Our target was a ribosomal-protein-alanine acetyltransferase from Microbacteriaceae: MTATPGRTVRTQRLLLAPLRPEDADDVFTVYADARTWRHLPSGRFTAREQAVELIDEARASAAATGLGPWAVRLLDDTAQTSATAPTTQTAATAPTSATTAHPPASSPQGPPPAAVRRAASGRMIGTGGVRLLAEPAVWNLGYRLSPDSWGRGLATELARAALAAADALHPELPVTARAISDNRASTAVLDRLGLGLIWEGRPPSAPGSLRRVYSDRPLSSAATEWLIRHA

We began with this 77-residue minibinder: MSKDELYELIANATTDYLDNIPEGDDKEEYLRVLNILIKLAEQALKHLSKKSKKKYKKLKKRLKKERKKIEKDIKKQ

Two binder helices lay against the target's helical stretch from D56 to T65, which starts out charged and becomes rich in alanine. The binder also reached the target's N-terminal loop and a patch around L132, E135 and E172. All structures and binding changes here came from computer prediction, and none from a laboratory measurement.

## Round 1: I36→V

The first swap shortened I36, on the binder's second helix, which rested against target D56, E57 and A60. Predicted affinity fell sharply, and the binder could no longer be placed reliably. Valine is just one carbon smaller, so the extra reach of isoleucine probably mattered.

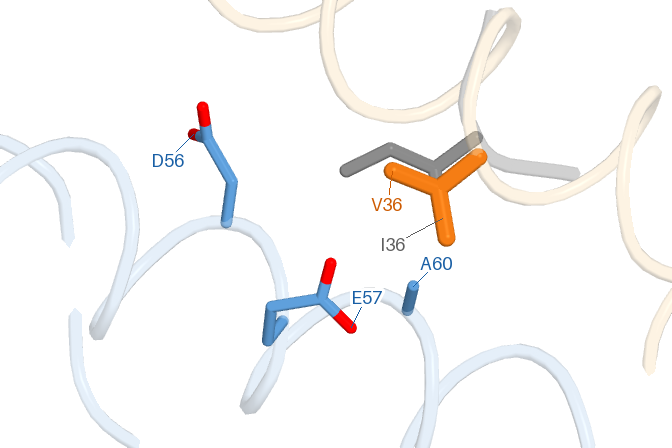
I36→V, with the old side chain in gray, the new one in orange, and target D56, E57 and A60 in blue. Only one of the repeated predictions is pictured each time, with dashes for its possible hydrogen bonds; the text counts only contacts that most of the models share.

## Round 2: I36→N

Asparagine then replaced the same isoleucine beside target D56, E57 and A60. This was also expected to reduce affinity greatly. No convincing complex emerged, perhaps because a polar amide is a poor partner for alanine's methyl group.

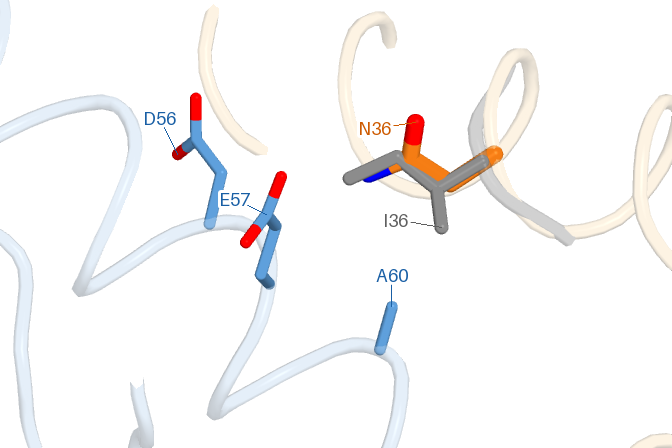
I36→N laid onto the parent's pose, beside target D56, E57 and A60.

## Round 3: A13→V

On the binder's first helix, A13, which touched target T65, became valine. Predicted affinity dropped steeply, leaving the binding mode uncertain. A branched side chain may have crowded a spot where the helices came close.

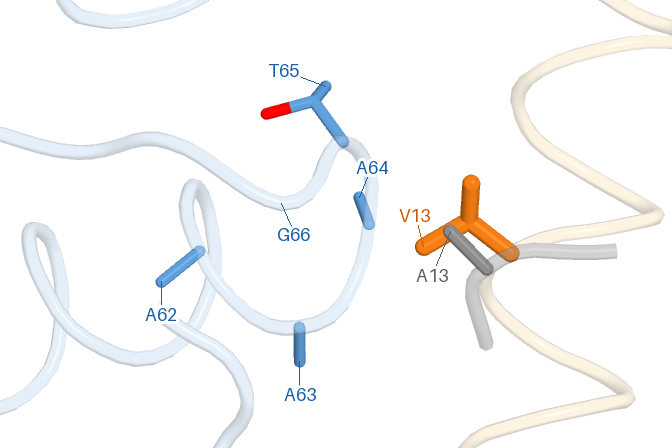
A13→V alongside target A62 through G66.

## Round 4: E29→L

Binder E29 touched target P21 and formed a salt bridge with R59, though it also sat near the like charge of D56. Swapping it for leucine brought a large fall in predicted affinity. There was no dependable pose to inspect, but losing the bridge plausibly cost more than easing the repulsion gained.

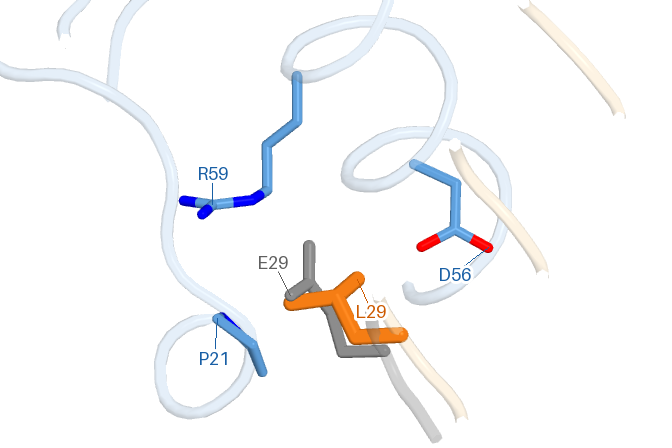
E29→L with target P21, D56 and R59.

## Round 5: A13→M

Back at binder A13, against target T65, came the longer, flexible methionine. Predicted affinity fell far below that of the parent sequence, and the binder found no clear placement. Methionine is unbranched, so branching seemed unlikely to be the whole difficulty here.

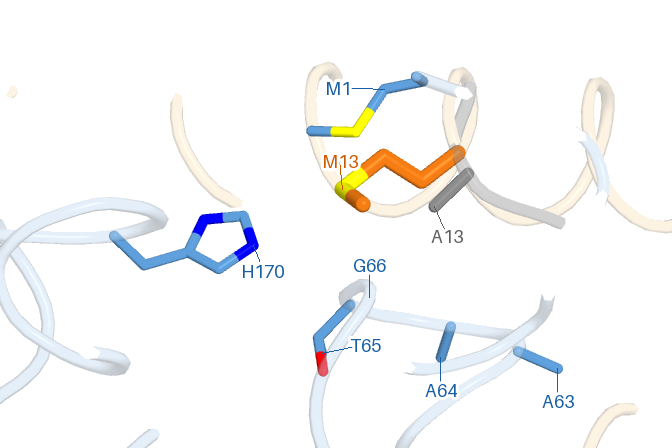
A13→M among target M1, A63 through G66, and H170.

## Round 6: Y17→H

Histidine replaced Y17, a first-helix residue lying against target P5 and A63. The swap was expected to reduce affinity severely. With the complex unresolved, we can only suppose that the smaller, more polar ring covered those nonpolar residues less well.

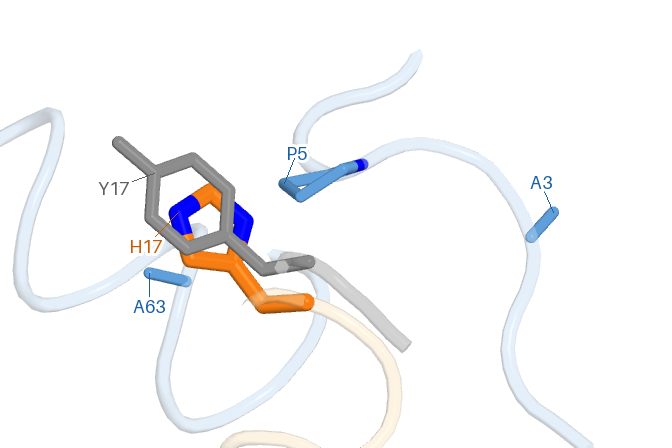
Y17→H near target A3, P5 and A63.

## Round 7: M1→Y

The binder's N-terminal M1, which leaned on target E172, became tyrosine. Predicted affinity plunged, and no trustworthy pose remained. A rigid ring may have fitted less easily than a pliable methionine.

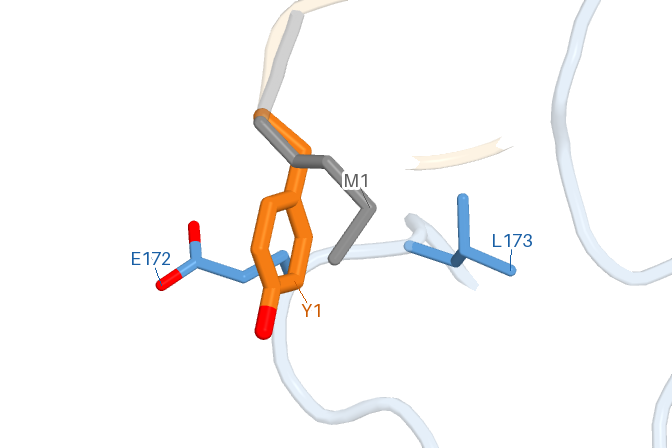
M1→Y overlaid on the parent's pose, with target E172 and L173.

## Round 8: E29→W

Tryptophan took the place of binder E29, the neighbor of target P21 and salt-bridge partner of R59. Predicted affinity fell. The ring settled against target R59 and A63, but elsewhere binder Y7 lost its hydrogen bond to target E135, and binder L6 and L9 parted from target A137 and H170. The broad ring may have partly offset the missing charge, since it fared less badly than leucine.

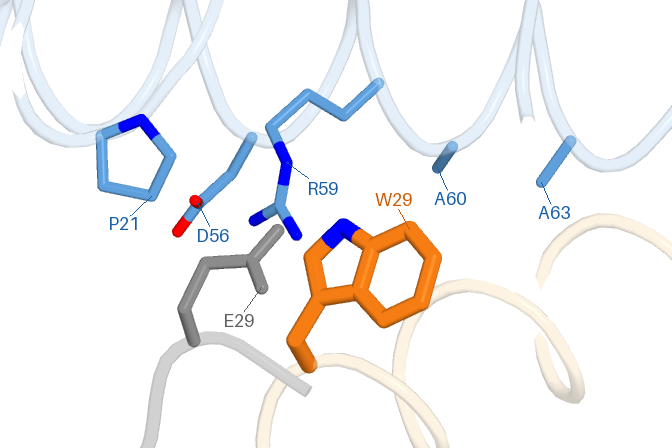
E29→W with target P21, D56, R59, A60 and A63.

## Round 9: A13→E

Next, binder A13, beside target T65, was swapped for glutamate. This was expected to reduce affinity, though less than valine or methionine had. Glutamate touched target A64 and T65, while the hydrogen bond from binder Y7 to target E135 disappeared. Every larger residue tried here had lost ground, suggesting limited room, although size did not explain glutamate's milder penalty.

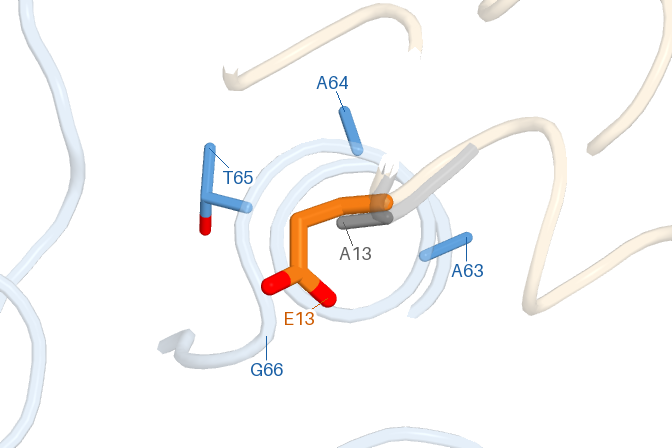
A13→E beside target A63 through G66.

## Round 10: M1→L

Leucine, close to methionine in size and character, replaced binder M1 against target E172. Predicted affinity fell heavily, with no credible bound arrangement. As with tyrosine, flexibility may have mattered, but the original contact hardly explained so large a loss.

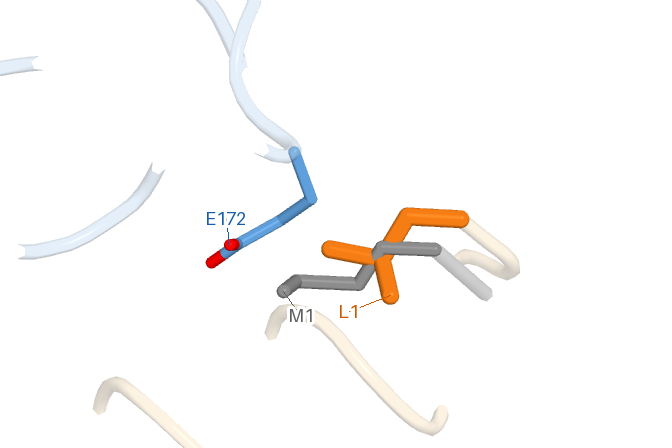
M1→L next to target E172.

## Round 11: L40→W

L40, on the binder's second helix, only grazed target A64 and A134. With tryptophan in its place, predicted affinity rose sharply, and this became the parent sequence.

The indole ring lay against target A60, S61 and A64 on the helix and reached across to L132 and A134. It probably filled a largely nonpolar gap that leucine could not span. The first helix adjusted too: binder L6 traded target A137 for E172, binder Y7 picked up A137, and binder L9 and I10 let go of target H170 and A64.

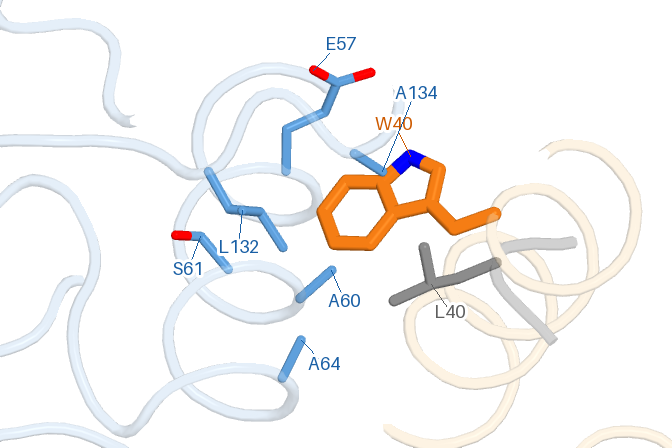
L40→W among target E57, A60, S61, A64, L132 and A134.

## Round 12: D16→Y

With W40 carried forward, tyrosine replaced D16, a first-helix residue with no lasting target contact. Predicted affinity held about level, and the swap was not kept. Tyrosine found no steady partner either, suggesting that this position lay outside the interface.

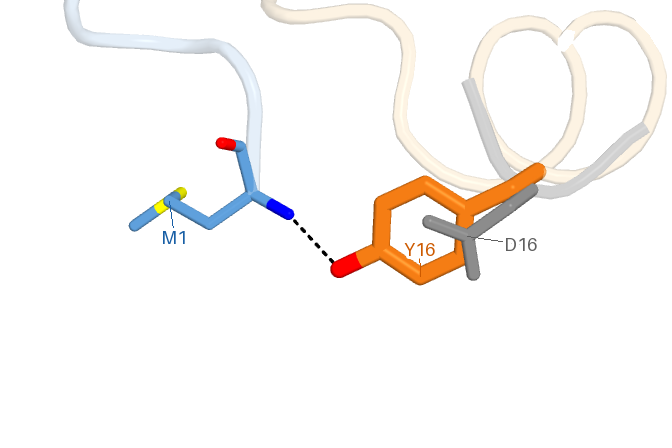
D16→Y shown with target M1.

## Round 13: P22→F

P22, in the loop between the binder's helices, touched target A3. Changing it to phenylalanine was expected to leave affinity much the same, so proline stayed. The ring met target T2 instead, apparently exchanging one modest contact for another.

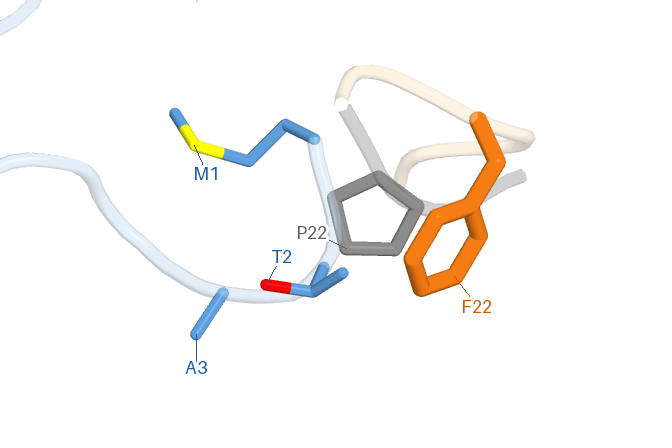
P22→F beside target M1, T2 and A3.

## Round 14: Y30→R

Arginine replaced Y30, a second-helix residue that had no consistent contact with the target. Predicted affinity rose, and R30 joined W40 in the parent sequence.

The arginine itself merely brushed target A3, but the binder shifted its position. Binder M1 gained target A137 and L173, binder L6 left target E172 and L173 for L132, and binder Y7 lost its hydrogen bond to the backbone of target A134. The benefit may have come from this reseating, since arginine's own contact did not account for it.

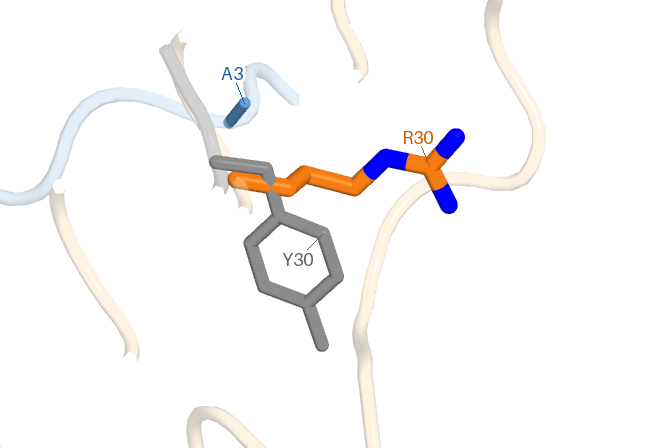
Y30→R near target A3, with the previous binder laid onto the new pose.

## Round 15: K3→Y

Binder K3, which formed a salt bridge from the first helix to target E135, became tyrosine. Predicted affinity scarcely moved, and lysine was retained. The ring rested against E135, so packing may have made up for the lost charge pair, or the bridge may have contributed little.

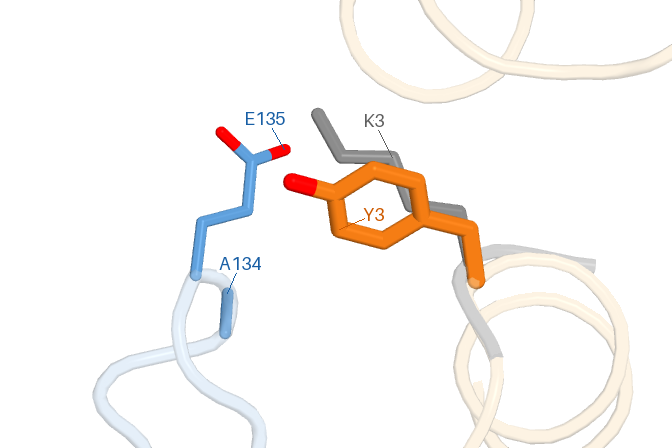
K3→Y with target A134 and E135.

## Round 16: I36→V

Valine was tried again at binder I36, which now lay against target R59, A60 and A63. Once more predicted affinity fell steeply, and the binder's placement became unreliable. Even with W40 and R30 present, the interface seemed to depend on isoleucine's full reach.

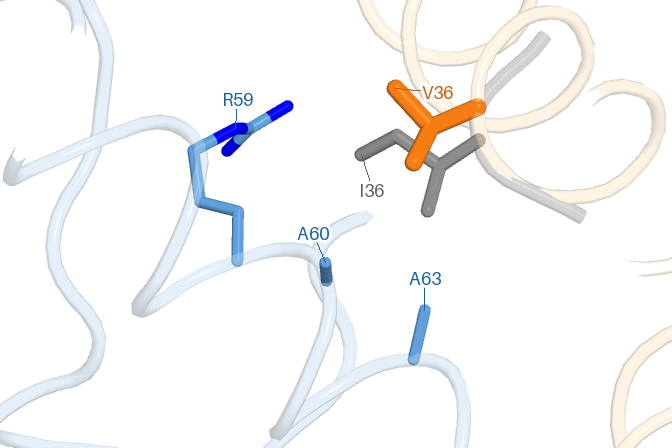
I36→V superimposed on the parent's pose, with target R59, A60 and A63.

## What the predictions favored

The best design carried L40→W and Y30→R, and its predicted affinity stood far above that of the start: MSKDELYELIANATTDYLDNIPEGDDKEERLRVLNILIKWAEQALKHLSKKSKKKYKKLKKRLKKERKKIEKDIKKQ

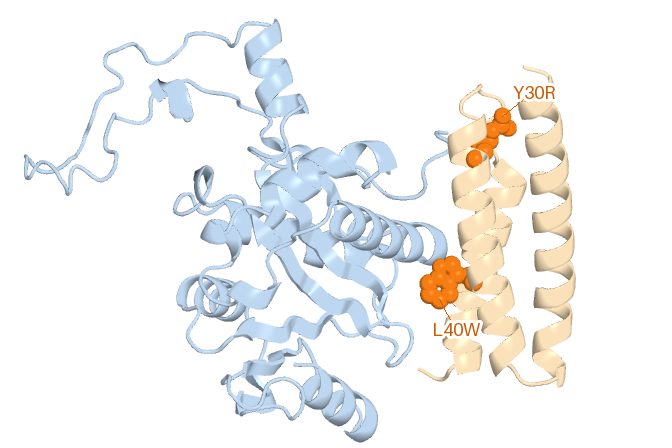
The whole final complex, with the target in pale blue, the binder in pale orange, and the changed side chains W40 and R30 as orange spheres.

So what did this target want from a binder? Above all, the predictions favored substantial nonpolar side chains against its alanine-rich helix. That meant isoleucine at binder position 36 and tryptophan at 40, where the ring linked the helix to target L132 and A134 and, in the final model, hydrogen-bonded to the backbone of A60.

Around that core, they favored keeping binder E29 for its salt bridge to target R59, a small alanine at 13, methionine at 1, and tyrosine at 17, which ended up hydrogen-bonded to the backbone of target A3. Those preferences were tested only in the starting design. Arginine was preferred to tyrosine at binder position 30, probably for an indirect reason, while aromatic rings at 3, 16 and 22 made little difference.

The swaps to avoid, by these predictions, were those that made binder position 36 shorter or polar, enlarged 13, removed the charge at 29, put histidine at 17, or placed leucine or tyrosine at 1. Added bulk paid off at 40, where a side chain faced a nonpolar patch that it had not quite filled.